The target is the small subunit of acetolactate synthase from Eubacteriales, possibly just one domain of it.

Target sequence: MTQRNVISVCVNNGIGVLGRVTGLFSRRGYNIISLNVAETENLGISRMTIVAEGDEAVTEQLVKQLRKLYDVSEVKVLHDAVCREHIILKVGNGPASRQPVIEIANLFRAKVVNVGESRLMLELTGEPEKIDSFIGLLQPFGVKELVRTGISALERD

Starting binder sequence: QDFDKEEFEEFFEKLLKFFERAAKENSPEFSELLMRALENFIKFLKKYFKKYGDEEEYEKFLKEAKRILKKFKKKNQ

Computed backbone of the complex, before any changes:
Amino acid sequence: MTQRNVISVCVNNGIGVLGRVTGLFSRRGYNIISLNVAETENLGISRMTIVAEGDEAVTEQLVKQLRKLYDVSEVKVLHDAVCREHIILKVGNGPASRQPVIEIANLFRAKVVNVGESRLMLELTGEPEKIDSFIGLLQPFGVKELVRTGISALERD
Amino acid sequence: QDFDKEEFEEFFEKLLKFFERAAKENSPEFSELLMRALENFIKFLKKYFKKYGDEEEYEKFLKEAKRILKKFKKKNQ
Repeated sequence: MTQRNVISVCVNNGIGVLGRVTGLFSRRGYNIISLNVAETENLGISRMTIVAEGDEAVTEQLVKQLRKLYDVSEVKVLHDAVCREHIILKVGNGPASRQPVIEIANLFRAKVVNVGESRLMLELTGEPEKIDSFIGLLQPFGVKELVRTGISALERD
Repeated sequence: QDFDKEEFEEFFEKLLKFFERAAKENSPEFSELLMRALENFIKFLKKYFKKYGDEEEYEKFLKEAKRILKKFKKKNQ
């Protein structure tokens, strides 16, 4: 039974650690949907936030294997997390698109960060469902060149 | 920024009001784009309410979204 999992992996930064971690996902047939990596509050420690699809048994084995890696200090499967993603995209700026795109952007609290001759550039930060809804609503107006940071997540207290 | 449940419901209401106003005021070409946008929005409503588990609110917003979608379809005929 395949499900979407948010997996937090804390690593000591070093050459090759990203490859070793992502390699375990690949070898287990775990499709990575989103990957975010950045330094933590602890010097030399980075957090990898990986959103991937896999069944529960495969996920359990993956976690066990991740914990065996020398560079990995912590592995958690998050169950009740605060999740955020930031995006930048280009969307059509023609006469039929401009007004509704701007109104949609305002409703989502997205910012217009650039106005070009044929395209508007918009940015938005929010929870994954809000981000996906925004992108989907804008598709008919000609979404081009979308960039996503990947999901950042921390377990709720 | 996360919305609590009340803020999220207010957001959905504002978005549906926008679509309803647009169905009334816009040219046929513009209405086609907005109709497709609303159809995509309906697809994402289910994802939102699966996460929060509020079936009653889902049915409320879905009913209203479908009512507005019918206005777009009448305008495009």

All structures here are computed rather than measured, as is every verdict on whether binding strengthens, weakens or holds.

## Candidate 1

What does F to W at binder position 3 do?

Predicted binding stays about the same. Both rings, early in the binder's first helix, rest against target K130. W3 adds a backbone hydrogen bond to target E127, with no evident benefit. The starting design remains the incumbent, the best so far.

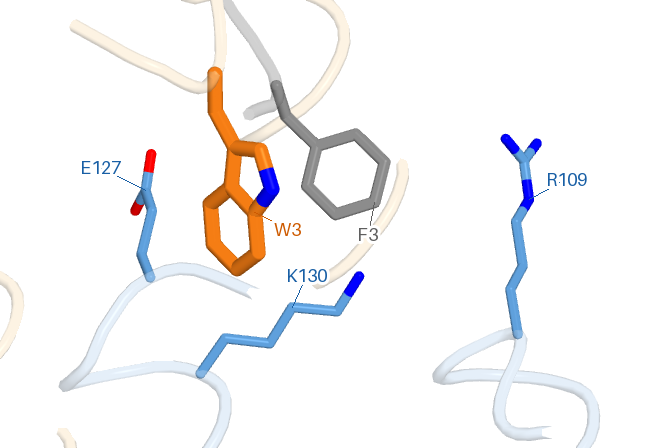
F to W at position 3 near target R109, E127 and K130, with the old side chain gray, the new one orange and target residues blue. In every panel, a dashed line is a polar contact in that particular model; only those that persist from model to model count as bonds in the text.

## Candidate 2

How does K to F at position 51 fare?

The calculation disfavors it, and it is dropped. Binder K51, in the second helix, forms salt bridges with target E127 and E129, whereas F51 makes no lasting contact. An uncharged ring probably cannot stand in for a positive charge beside this acidic patch.

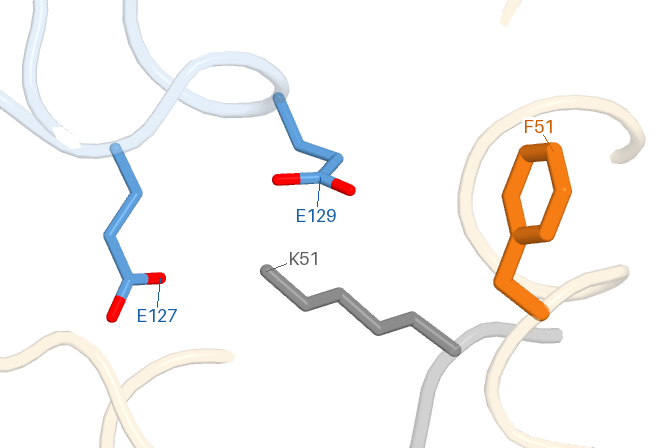
K to F at position 51, with target E127 and E129.

## Candidate 3

What follows from A to M at position 37?

This candidate is expected to be a weaker binder, so alanine stays. Binder A37, in the second helix, sits against target F141. With methionine the complex cannot be modelled reliably, which may mean the longer side chain lacks room.

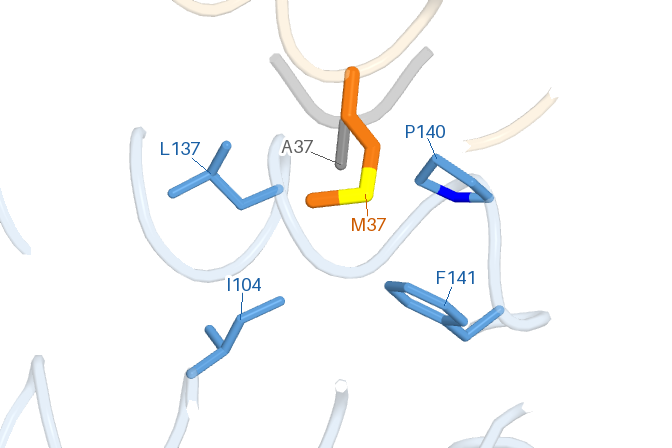
A to M at position 37, with target I104, L137, P140 and F141.

## Candidate 4

What is the effect of A to Y at position 22?

The candidate is predicted to bind more tightly and becomes the incumbent. Binder A22, in the first helix, has no stable contact with the target. Tyrosine lies against target E103 and hydrogen-bonds to it and to Q99. A long ring with a polar tip seems well suited to reaching these polar side chains.

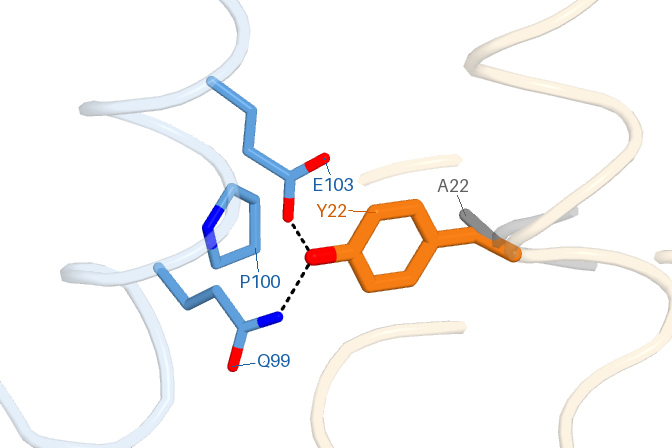
A to Y at position 22, with target Q99, P100 and E103.

## Candidate 5

How does A to L at position 37 compare with the incumbent?

Predicted binding is far weaker, and the replacement is discarded. Binder A37 only grazes target L137, P140 and F141, which might suggest a gap to fill. Yet leucine leaves the binder without a dependable placement, so the space is probably tight.

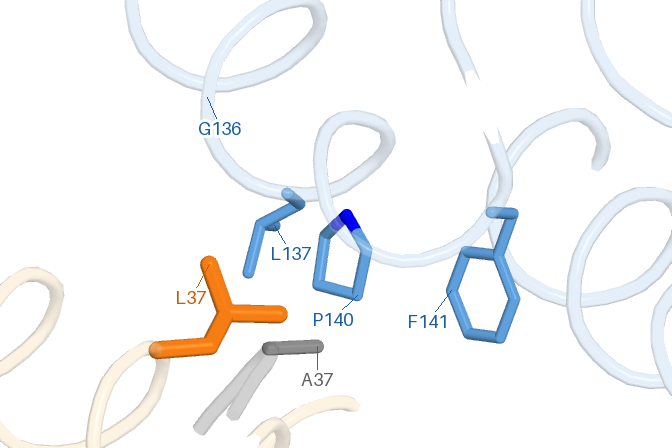
A to L at position 37, with target G136, L137, P140 and F141.

## Candidate 6

And A to V at position 37?

It is strongly disfavored by the calculation, and A37 remains. Alanine's light contact with target L137, P140 and F141 again gives way to an uncertain complex. Even valine may be too bulky, and its branching also suits a helix less well.

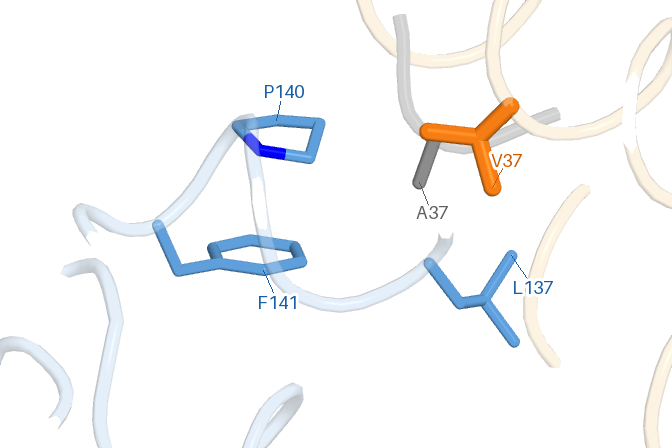
A to V at position 37, with target L137, P140 and F141.

## Candidate 7

What comes of N to Y at position 40?

Expected binding is essentially unchanged, so the incumbent stands. Binder N40, in the second helix, hydrogen-bonds to the backbone of target G136. Tyrosine instead lies across target S133, G136 and L137, apparently an even trade of a polar bond for surface contact.

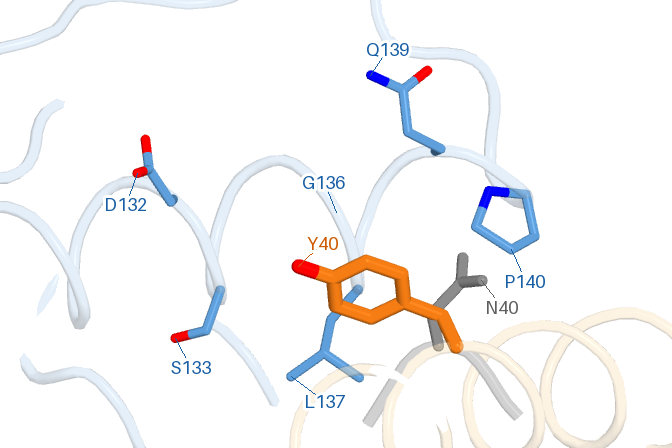
N to Y at position 40, with target S133, G136 and L137.

## Candidate 8

How is F to L at position 30 judged?

The calculation favors it, making this the new incumbent. Binder F30, in the second helix, touches target A96 and P100, while leucine touches only P100. Elsewhere, binder F44 and Y48 gain contact with target D132 and E129 respectively, and Y22 loses its bond to target Q99. A smaller side chain may let the helix settle better, though the contacts give no clear explanation.

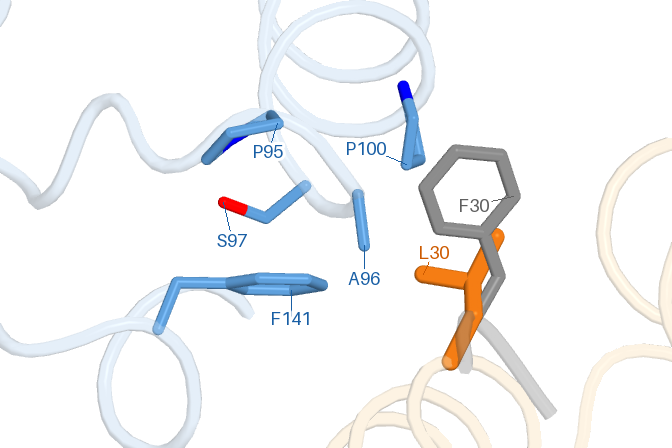
F to L at position 30, with target A96, P100 and F141.

## Candidate 9

What happens with L to T at position 30?

A stronger binder is expected, and T30 is carried forward. Leucine's contact with target P100 is exchanged for a hydrogen bond to the backbone of target A96. Binder E29 and L33 also come against A96, and binder L34 against P100. A small polar residue plausibly anchors this spot while letting its neighbors approach.

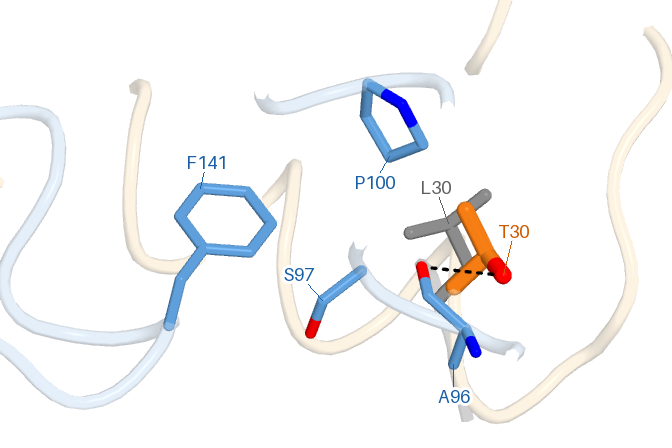
L to T at position 30, with target A96, S97 and P100.

## Candidate 10

Where does F to A at position 19 lead?

The candidate is predicted to bind much more weakly and is set aside. Binder F19, in the first helix, meets target L137, which alanine does not reach, and binder Y22 also loses touch with target P100. The ring probably both covers hydrophobic surface and supports neighboring side chains.

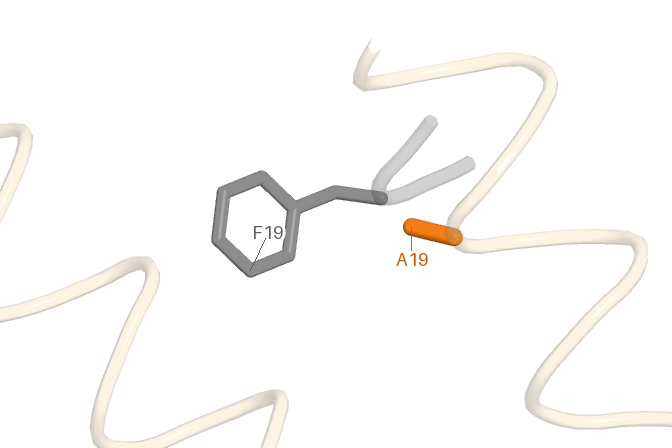
F to A at position 19, with the old binder laid onto the new pose.

## Candidate 11

What does R to K at position 21 bring?

Modelled binding weakens sharply, so arginine stays. Binder R21, in the first helix, forms a salt bridge with target E103, but lysine holds no contact. The binder shifts, and its F18 leaves target I104 and L107. Since the charge is the same, arginine's reach and broad hydrogen-bonding tip are likely what matter.

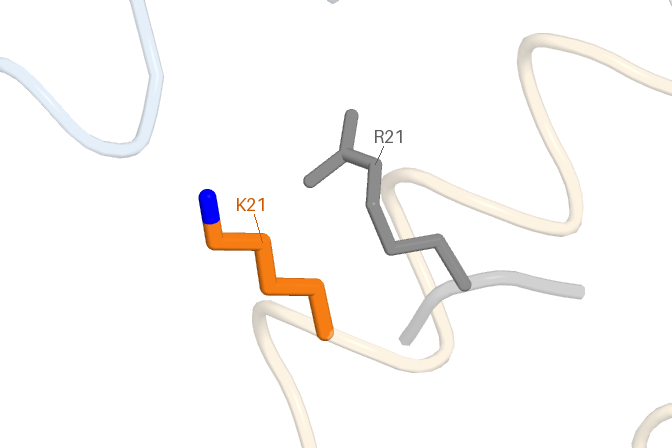
R to K at position 21, with the old binder laid onto the new pose.

## Candidate 12

How does A to L at position 37 fare now that Y22 and T30 are both present?

Once again it is heavily disfavored by the calculation and dropped. Binder A37 now nestles against target L137 and F141, and leucine yields no trustworthy arrangement of the complex. The apparent size limit persists.

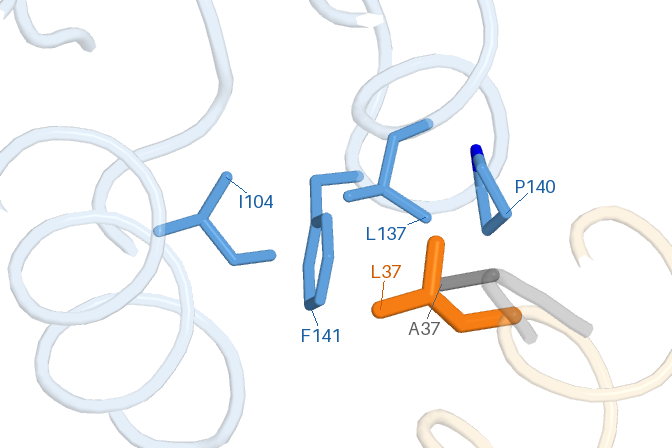
A to L at position 37, with target I104, L137, P140 and F141.

## Candidate 13

What results from Q to S at position 1?

The prediction hardly moves, and the incumbent is retained. Binder Q1, in the loop at the chain's start, only brushes target E127 and R156. Serine makes no lasting contact, but there seems to have been little to lose.

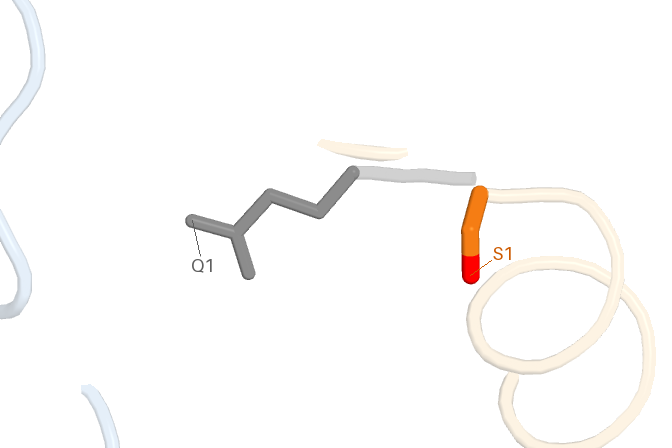
Q to S at position 1, with the old binder laid onto the new pose.

## Candidate 14

How does Y to V at position 22 turn out?

This is expected to be a weaker binder, so Y22 is kept. The tyrosine leans on target P100 and E103 and hydrogen-bonds to E103, and valine does neither. Like the original alanine, it is probably too short, and it has no hydroxyl.

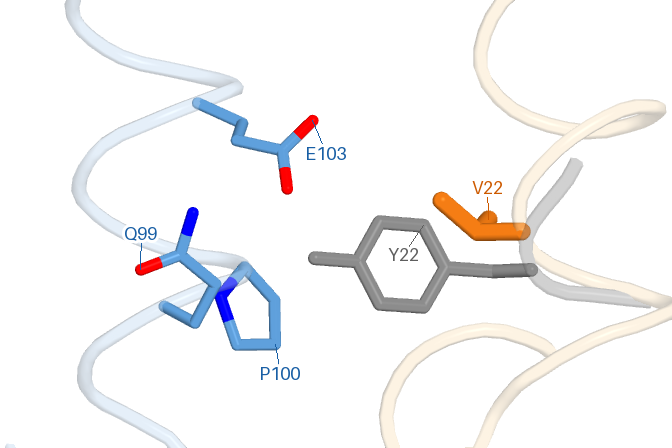
Y to V at position 22, with target Q99, P100 and E103.

## Candidate 15

What about K to R at position 51?

Predicted binding holds roughly level, and lysine stays. Either binder side chain lies along target E129 and forms a salt bridge with it. Together with the phenylalanine result, this suggests that positive charge matters more here than exact shape.

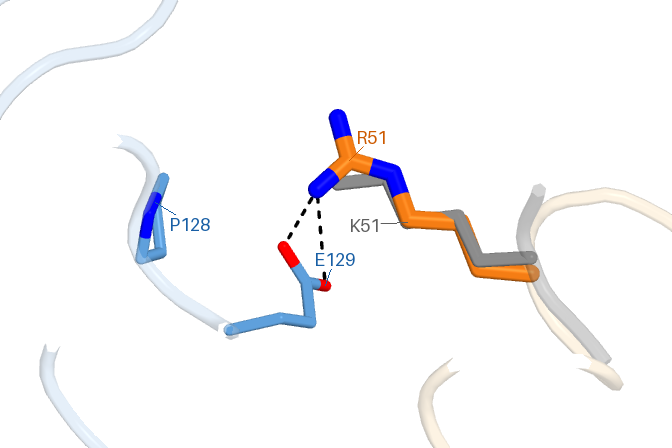
K to R at position 51, with target P128 and E129.

## Candidate 16

What is the verdict on F to H at position 18?

The candidate is predicted to bind far more weakly and is not adopted. Binder F18, in the first helix, spans target P100, E103, I104 and L107. Histidine touches only target Q99 and P100 in a shifted complex, where binder R21 loses its salt bridge to target E103. The smaller, more polar ring seems a poor match for this largely hydrophobic patch.

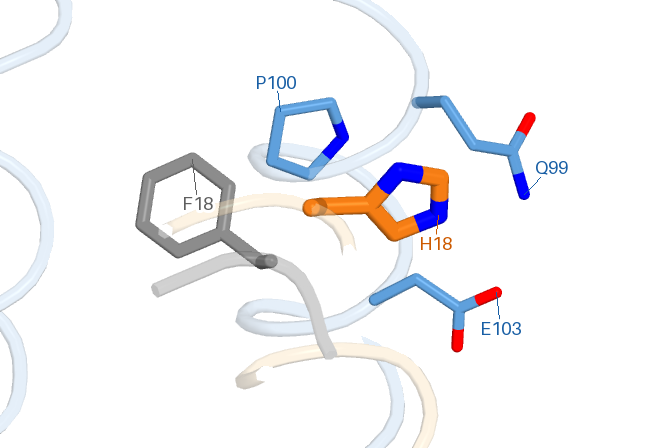
F to H at position 18, with the old binder laid onto the new pose and target Q99, P100 and E103.

## Candidate 17

How does F to L at position 11 compare?

It is favored by the calculation and takes over as incumbent. Both side chains, in the binder's first helix, contact target L107 and F108. With leucine, binder F8 also reaches target E129 and K130, and binder L15 reaches F108, although binder F44 and Y52 lose contacts with target D132 and E127. Less bulk may let the helix sit more snugly.

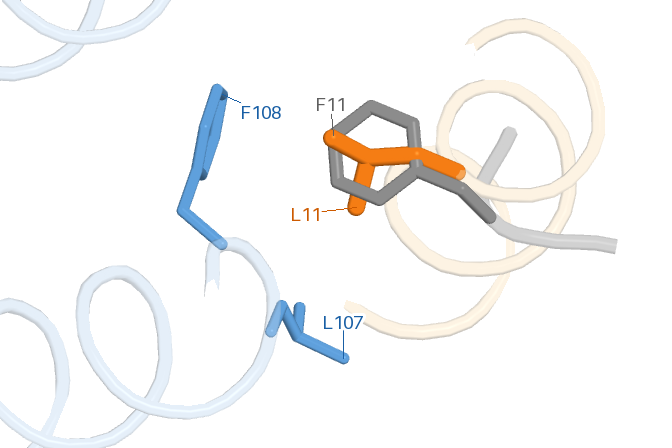
F to L at position 11, with target L107 and F108.

## Candidate 18

What does Q to E at position 1 do?

Expected binding is much the same, leaving the incumbent in place. Binder Q1 only skims target D80 and R156, and glutamate forms no stable salt bridge with that arginine. The chain end is probably too mobile to contribute much.

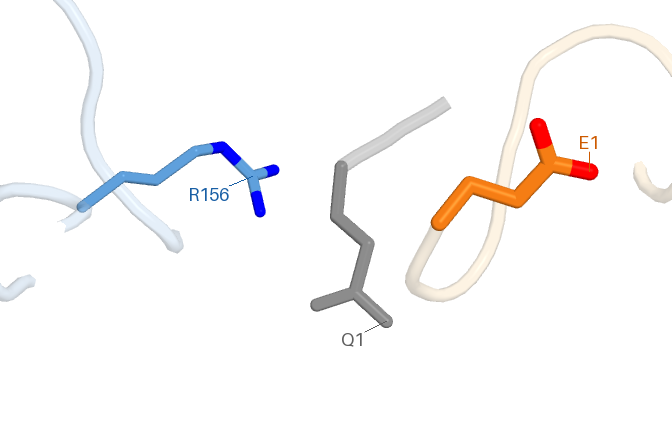
Q to E at position 1, with target R156.

## Candidate 19

What follows from F to E at position 18?

Weaker binding is predicted, so F18 stays. The binder adopts a different placement, with glutamate touching target Q99 and P100 in place of phenylalanine's hold on P100, E103, I104 and L107. As with histidine, polarity probably suits the patch poorly, and target E103 may also repel the new charge.

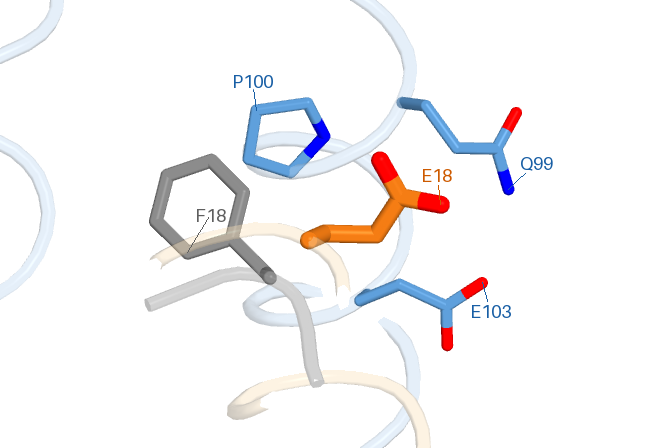
F to E at position 18, with the old binder laid onto the new pose and target Q99, P100 and E103.

## The resulting design

The best design overall is candidate 17, which differs from the start by F to L at position 11, A to Y at position 22 and F to T at position 30. It is predicted to bind far more tightly than the starting design, and its interface is modelled with confidence.

Final binder sequence: QDFDKEEFEELFEKLLKFFERYAKENSPETSELLMRALENFIKFLKKYFKKYGDEEEYEKFLKEAKRILKKFKKKNQ

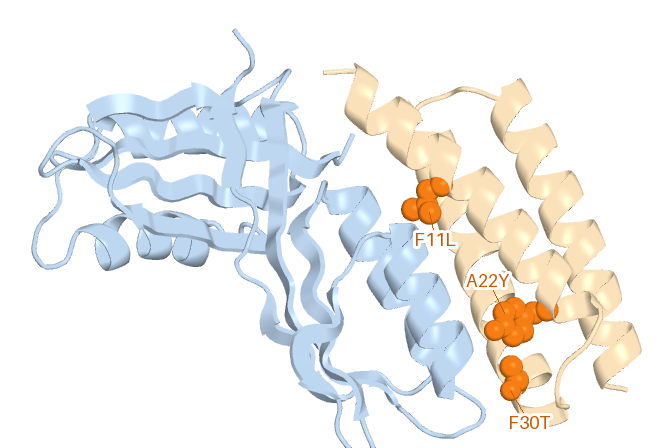
The final complex, with the target pale blue, the binder pale orange and the side chains that differ from the start as orange spheres.

## What this target wants

The predictions favor two binder helices covering a hydrophobic surface formed by target P100, I104, L107, F108, L137 and F141. Phenylalanines at binder positions 18 and 19 appear central, and leucine is preferred to phenylalanine at 11. Binder L15, L33, L34 and F41 also line this surface, though their importance is untested.

Around the edge, the predictions favor polar partners: binder R21 and Y22 for target E103, a small T30 for the backbone of target A96, and lysine or arginine at binder position 51 for target E129. Binder positions 1, 3 and 40 tolerate the replacements tried.

In the binder, the calculations argue against anything larger than alanine at 37, polar residues at 18, short side chains at 19 or 22, lysine at 21, and an uncharged ring at 51.